Student: The target is a carboxypeptidase regulatory-like domain-containing protein from Bacteroidota: MRKLILLITLISLLGTVQAQKQGIQGQVFWVSGDQMPILIPEKAITPQQGIVREVYIYNAATLKDATQQDGFFSEIQTTLVAKVLSSADGSFKVKLPEGKYSVFVKEDKGLFANLYDGNGCINCITVKPRKYSWITLAVDYQAAY

The starting design is a 70-residue minibinder: DEDEIQEIFNKLPQEKGGREFLQQLQRFAQRKGRNKEALKDPKFLNFLKYYAKKYGGPYEYLLKVAEKNQ

Predicted complex (target, then binder):
Amino acid sequence: MRKLILLITLISLLGTVQAQKQGIQGQVFWVSGDQMPILIPEKAITPQQGIVREVYIYNAATLKDATQQDGFFSEIQTTLVAKVLSSADGSFKVKLPEGKYSVFVKEDKGLFANLYDGNGCINCITVKPRKYSWITLAVDYQAAY
Amino acid sequence: DEDEIQEIFNKLPQEKGGREFLQQLQRFAQRKGRNKEALKDPKFLNFLKYYAKKYGGPYEYLLKVAEKNQ
């Protein structure tokens, strides 16, 4: 009886640790060619399925923390905290502690990112307790606007 | 409120029209850059009006936020 109770207690602790459901989730999709204006839709638009890419996640990085050329980053001075491969539909999900992160897509020319917040944080997203924060990643360096 | 907007974005992938909305919003943001003038573009407001009219719900809230920030 004592050993069974202790075992159940230990299993409960392991379950509690694994019950932390927080991090980043999202979708990577490719954008190329001529882009129709999205702002006059008369027909239903279906979502793109996405693409398989490596997603690199760093602690929050500003433009001062990295070397960039045309949206391709190198020498990111903050810590790389995760790498995840997106699924066939471009989806990905990764558990992370609370904090602020910069999200990049690995391309041949380097780590791609194309949006900044008002403080210059690159593809920035905040992870809050017990929540997954969604980010949509458009890989668009070959698109014509 | 940024937290409220992020919570809506976290749930939109499960809503009607949500995935295509998020993809089109991302294309718009990348096309127009990262400045406040993008929020005043009539095409951006028309995009929000289309989704608000078609699906209601969270899209109506996003439209009201965009209109208040004109």

Where do they meet?

Tutor: Binder helices 1 and 2 lie against target strands bearing F29, W134 and T136 and reach the neighboring loops. Helix 4 touches a target loop at L39 and P41. Every structure and binding outcome here comes from computation, with nothing measured.

Student: The starting design is our baseline. Its R19, in helix 2, rests against target P47. What does R19→K do?

Tutor: Computed binding goes down, and the mutant has no reliable placement on the target. Lysine keeps the positive charge, so charge alone seems insufficient here.

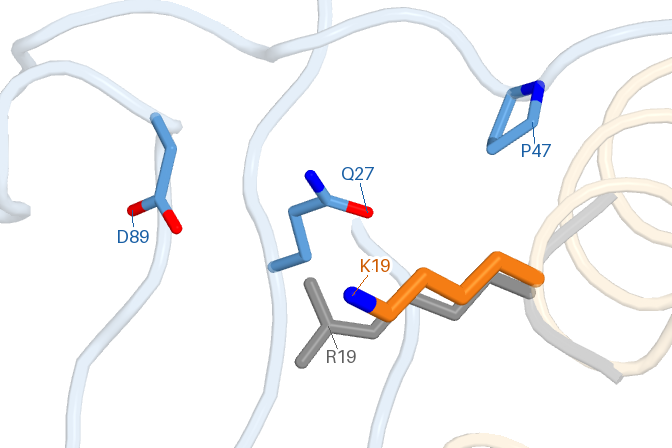
R19→K overlaid on the baseline pose near target Q27, P47 and D89, with the old side chain gray, the new one orange and target residues blue. Each close-up shows one of several predicted models, with close polar atoms joined by dashes; some don't hold up in repeat predictions, and the text doesn't count them.

Student: Y50, in helix 4, touches target P41. How about Y50→F?

Tutor: It ranks worse, with an uncertain pose. Only the hydroxyl is removed, which suggests that it contributes, though the contact with P41 doesn't explain how.

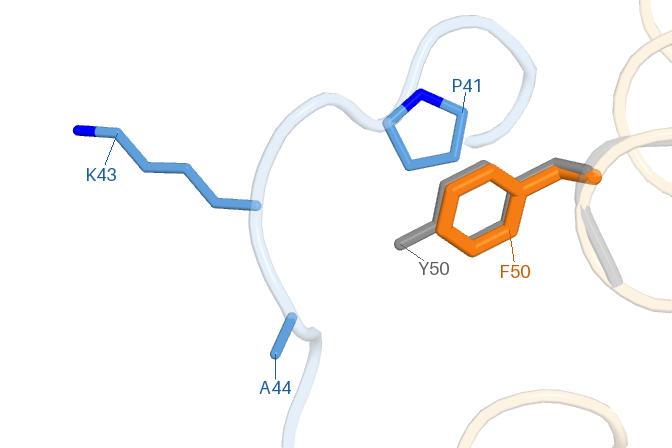
Y50→F overlaid on the baseline pose near target P41, K43 and A44.

Student: And R31→M, where the helix 2 arginine lies against target Y145?

Tutor: That is predicted to be helpful and becomes the baseline. Methionine keeps that contact and adds target Q35, M36 and P37. A flexible, uncharged chain may settle more easily against this loop.

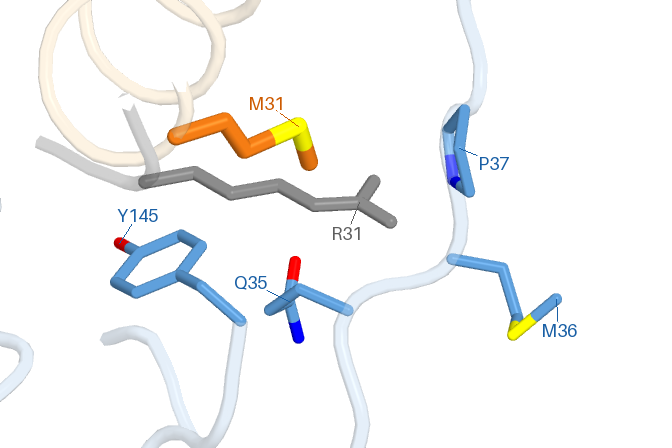
R31→M beside target Q35, M36, P37 and Y145.

Student: In helix 1, Q6 and N10 hydrogen-bond to the backbone of target W134, F9 grazes that residue, and N10 also touches target S133. What about Q6→Y, F9→V and N10→G together?

Tutor: Computed binding drops sharply, and no dependable pose emerges. Losing both amides probably removes the backbone bonds, and glycine can loosen a helix, but the three effects can't be separated.

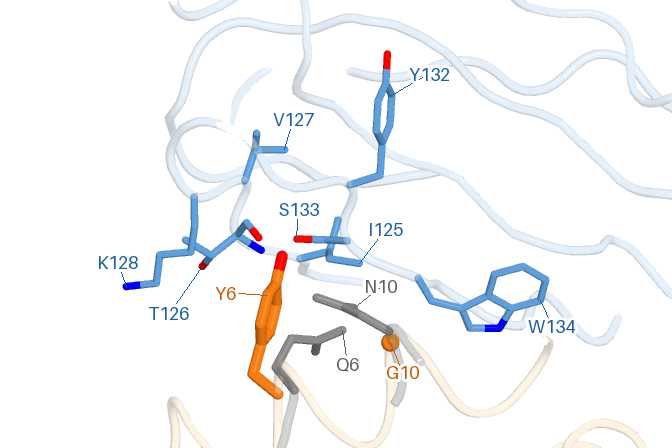
Q6→Y and N10→G overlaid on the baseline pose near target I125, Y132, S133 and W134.

Student: L22, in helix 2, sits against target W134. What happens with L22→E?

Tutor: It ranks far worse and can't be placed with confidence. The likely cost is putting a charged carboxylate where leucine covers an aromatic ring.

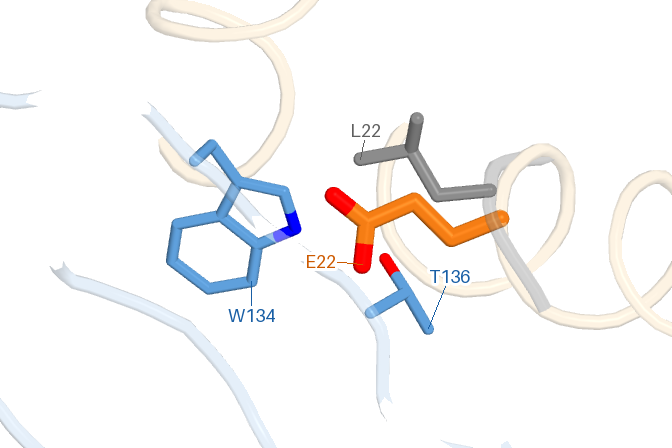
L22→E overlaid on the baseline pose near target W134 and T136.

Student: Suppose we combine D3→E, Q6→H and Q30→Y. In helix 1, D3 forms a salt bridge with target K128 and Q6 bonds to target W134's backbone. Q30, in helix 2, bonds to target N114's backbone and touches target Y145.

Tutor: The set is predicted to be very harmful, leaving the pose unresolved. Glutamate preserves the charge, so I suspect the rings replacing the glutamines, though no change is isolated.

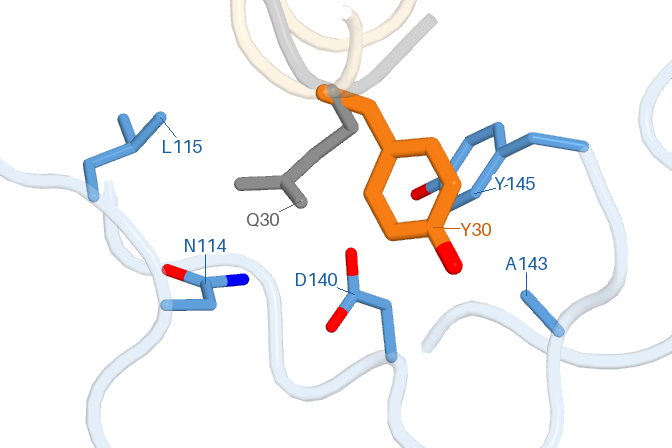
Q30→Y overlaid on the baseline pose near target N114, L115, D140 and Y145.

Student: R34, in the loop after helix 2, leans on target L115. How does R34→G fare?

Tutor: It ranks far worse, with no trustworthy pose. Glycine removes the side chain and frees the backbone, and either might unsettle this particular baseline.

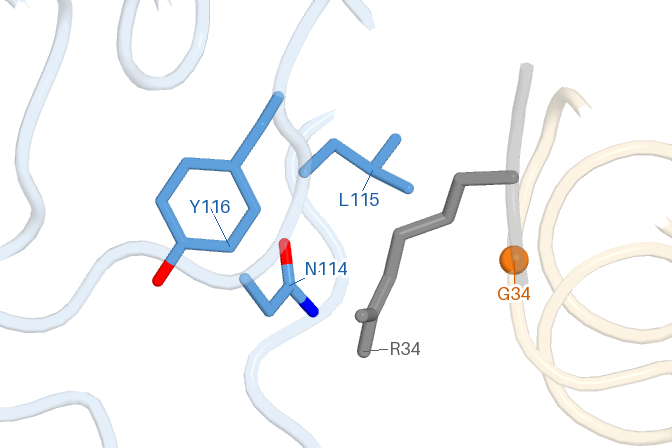
R34→G overlaid on the baseline pose near target N114, L115 and Y116.

Student: What of D3→Q, P13→H and M31→H? D3 pairs with target K128, P13 in helix 1 meets target W134, and M31 touches target Q35, M36, P37 and Y145.

Tutor: Together they are predicted to diminish binding greatly, and the placement is doubtful. One charge disappears and two nonpolar side chains turn polar; any of these could contribute.

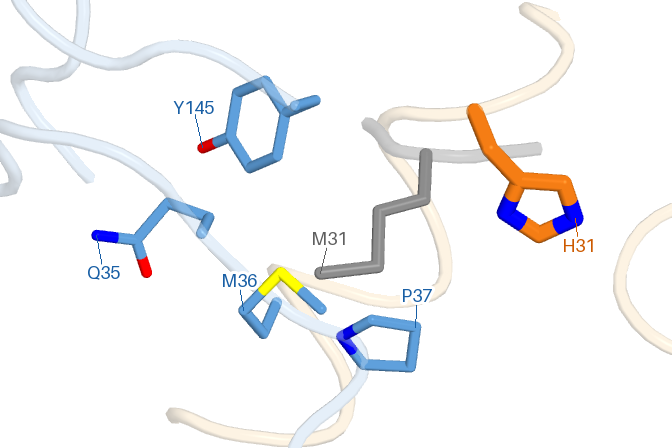
M31→H overlaid on the baseline pose near target Q35, M36, P37 and Y145.

Student: R27, in helix 2, hydrogen-bonds to target Q35 and Q48. What does R27→I give?

Tutor: Computed binding goes up a great deal, so I27 joins M31 in the baseline. Isoleucine lies against target F29. A compact hydrophobic group probably suits that ring better than a long, charged chain, even at the price of hydrogen bonds.

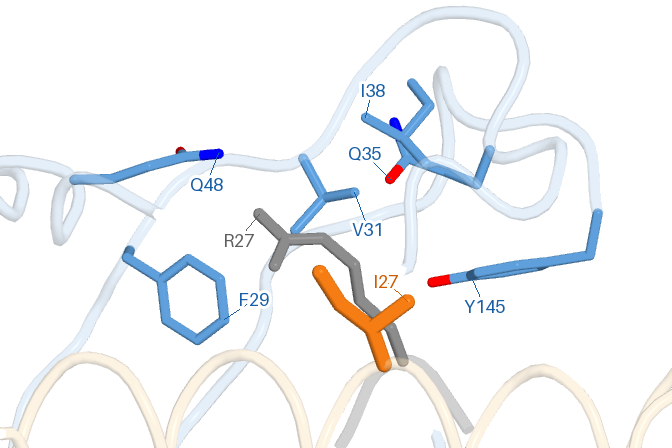
R27→I among target F29, V31, Q35 and Q48.

Student: Q24, on the same helix, touches target I45. And Q24→A?

Tutor: It is predicted to be harmless but brings no clear gain, so the baseline keeps Q24. Alanine meets target I38, binder I27 gains target Q35 and I38, and binder Y50 reaches target E42. These contacts may offset the lost one.

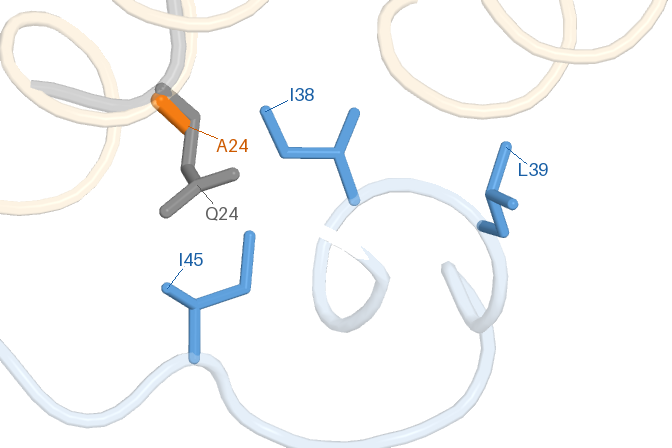
Q24→A beside target I38, L39 and I45.

Student: Binder N10 now bonds to the backbone of target Y132 and W134 and touches S133 between them. What about N10→M?

Tutor: That mutant ranks far worse. Methionine rests on target K131 instead, while binder D3 loses its salt bridge and Q6 its backbone bond. Asparagine's amide seems to align helix 1 with the strand, a job neither methionine nor the earlier glycine could do.

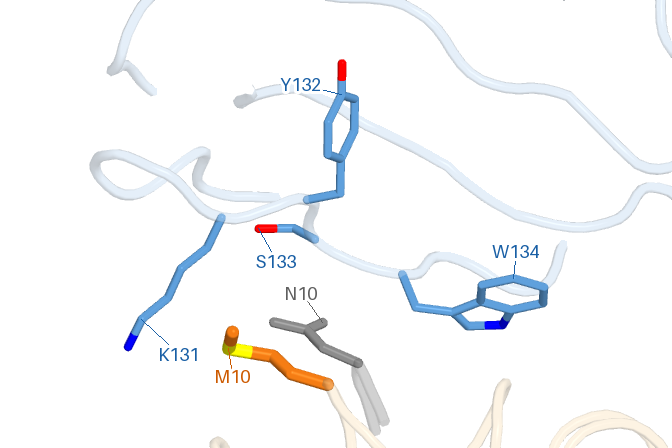
N10→M beside target K131, Y132, S133 and W134.

Student: In this baseline, R34 forms a salt bridge with target D140 and touches target Y145. How does R34→G do here?

Tutor: Computed binding again falls steeply, without a convincing pose. With its current neighbors, the loop may depend on arginine's contacts or on a less flexible backbone.

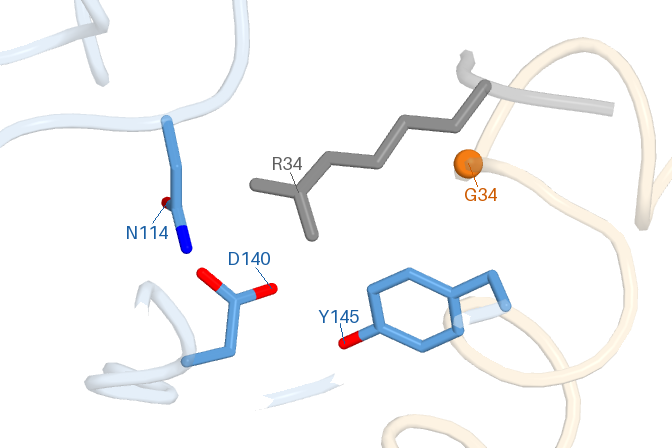
R34→G overlaid on the baseline pose near target N114, D140 and Y145.

Student: Q23, in helix 2, hydrogen-bonds to target Q27 and the Q48 backbone, and lies against target F29, P47 and Q48. What does Q23→M do?

Tutor: It ranks about the same, and Q23 stays. Methionine touches target Q27, F29 and Q48, while binder Q26 gains target F29 and binder I27 gains target Q48. Added packing plausibly compensates for the hydrogen bonds.

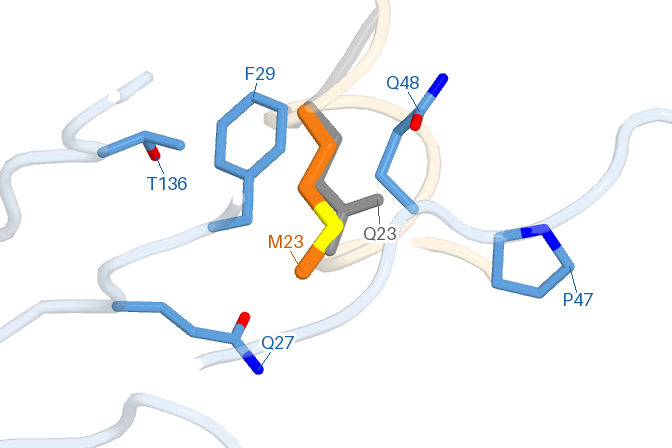
Q23→M among target Q27, F29, P47 and Q48.

Student: Back to binder L22, against target W134: what about L22→M?

Tutor: It is predicted to diminish binding. Methionine only brushes target W134 and T136, although binder F28 picks up target I38. Taken with the glutamate mutant, this suggests that leucine's branched shape matters along with its hydrophobicity.

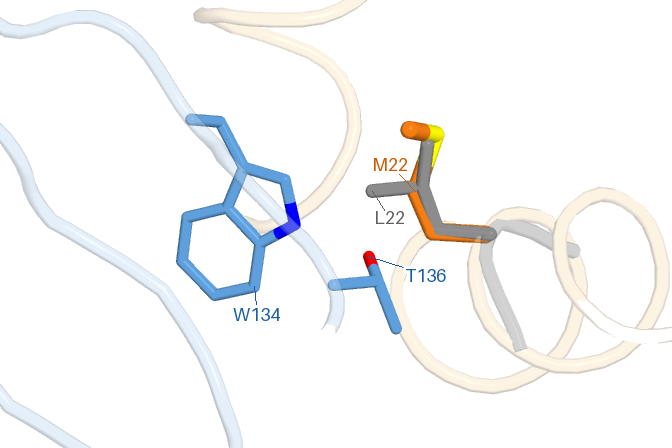
L22→M beside target W134 and T136.

Student: Binder R19 now pairs with target D89 and rests on target W134. And R19→Y?

Tutor: Computed binding goes down. Tyrosine touches target Q27 and W134 but forms no salt bridge. Helix 1 gains some contacts, yet its N10 loses target S133. The bulky ring may fit awkwardly, though the contacts give no clear answer.

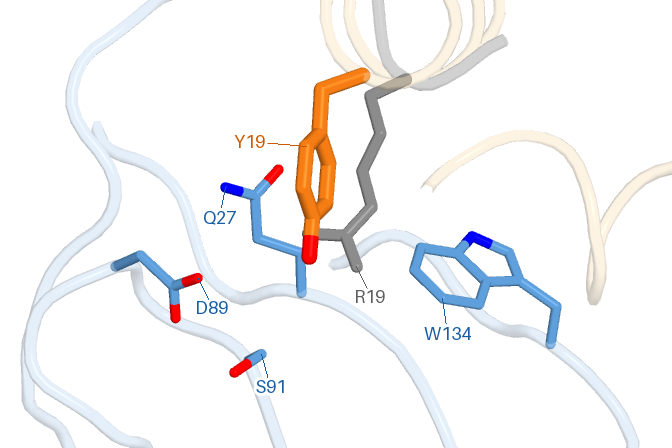
R19→Y among target Q27, D89, S91 and W134.

Student: What if binder R34, still contacting target D140 and Y145, takes the change R34→P?

Tutor: That is predicted to be very harmful. The binder shifts, and proline barely reaches target Y116. The lost contacts and proline's constrained backbone could both be responsible.

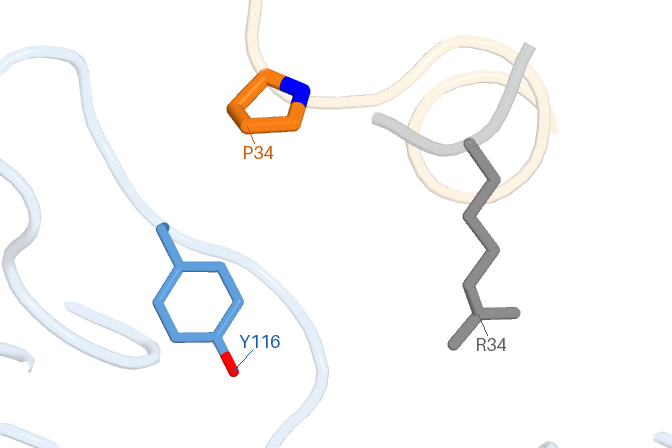
R34→P near target Y116, with the baseline binder overlaid on the mutant's pose.

Student: How about R19→I, M31→R and R34→G together? On the target, binder R19 contacts D89 and W134, binder M31 contacts Q35 and Y145, and binder R34 contacts D140 and Y145.

Tutor: The combination is predicted to boost binding and becomes the baseline. I19 lies on target W134, R31 meets target P37 and Y145, and G34 skims target L115 and Y116. Binder Q26 and Q30 gain bonds to the target backbone at T136 and A138, respectively, while binder N10 loses its bond to target Y132 and Q30 leaves target Y145.

Student: Yet R34→G alone ranks far worse, and M31 earlier outranks R31. Why the difference?

Tutor: Context apparently matters. R31 may replace positive charge lost at position 34, or I19 may help seat helix 2 differently. No single change can take the credit.

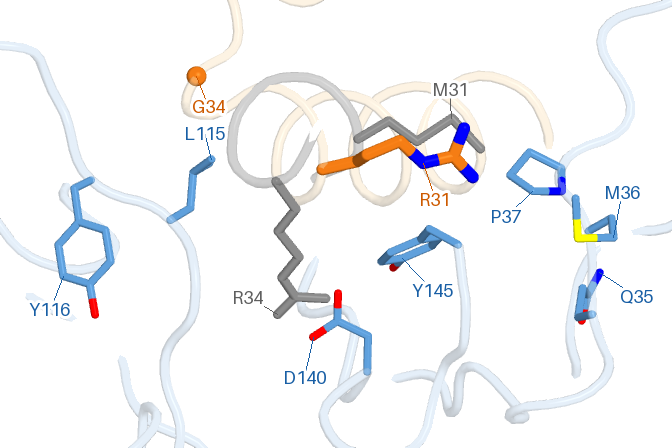
M31→R and R34→G among target Q35, P37, L115, Y116, D140 and Y145.

Student: Which design ranks best overall?

Tutor: That one. It differs from the start by R19→I, R27→I and R34→G, ranks far better, and has a confidently predicted interface: DEDEIQEIFNKLPQEKGGIEFLQQLQIFAQRKGGNKEALKDPKFLNFLKYYAKKYGGPYEYLLKVAEKNQ

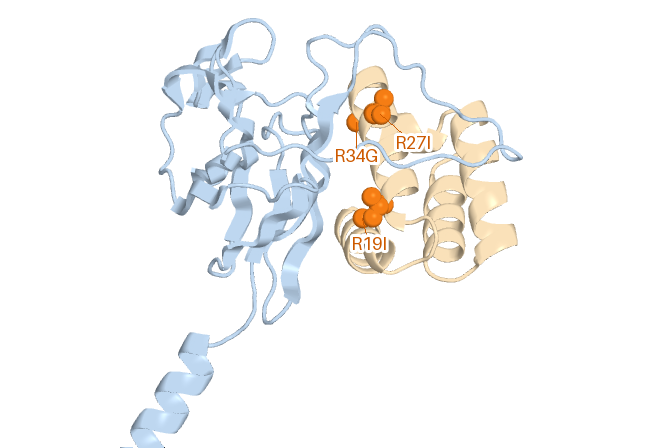
The whole final complex, with the target pale blue, the binder pale orange and side chains that differ from the start as orange spheres.

Student: So what does this target want from a binder?

Tutor: The predictions favor branched hydrophobic side chains on helix 2 against the target's aromatic rings: isoleucine at 27 on F29, the clearest single gain, and leucine at 22 on W134. Binder P13 and I19 also cover that tryptophan, though I19 is supported only in combination.

On helix 1, they favor asparagine at 10 bonding to the target backbone. The best design makes further backbone bonds through Q6, Q26 and Q30, pairs its D3 and E7 with target K128 and K131, and keeps Y50, which outranks phenylalanine, on target P41. Binder position 23 tolerates methionine, and 24 tolerates alanine.

They argue against glutamate or methionine at 22, losing the amide at 10, lysine or tyrosine at 19, and proline at 34. Glycine at 34 ranks well only alongside I19 and R31, so those positions are best judged together.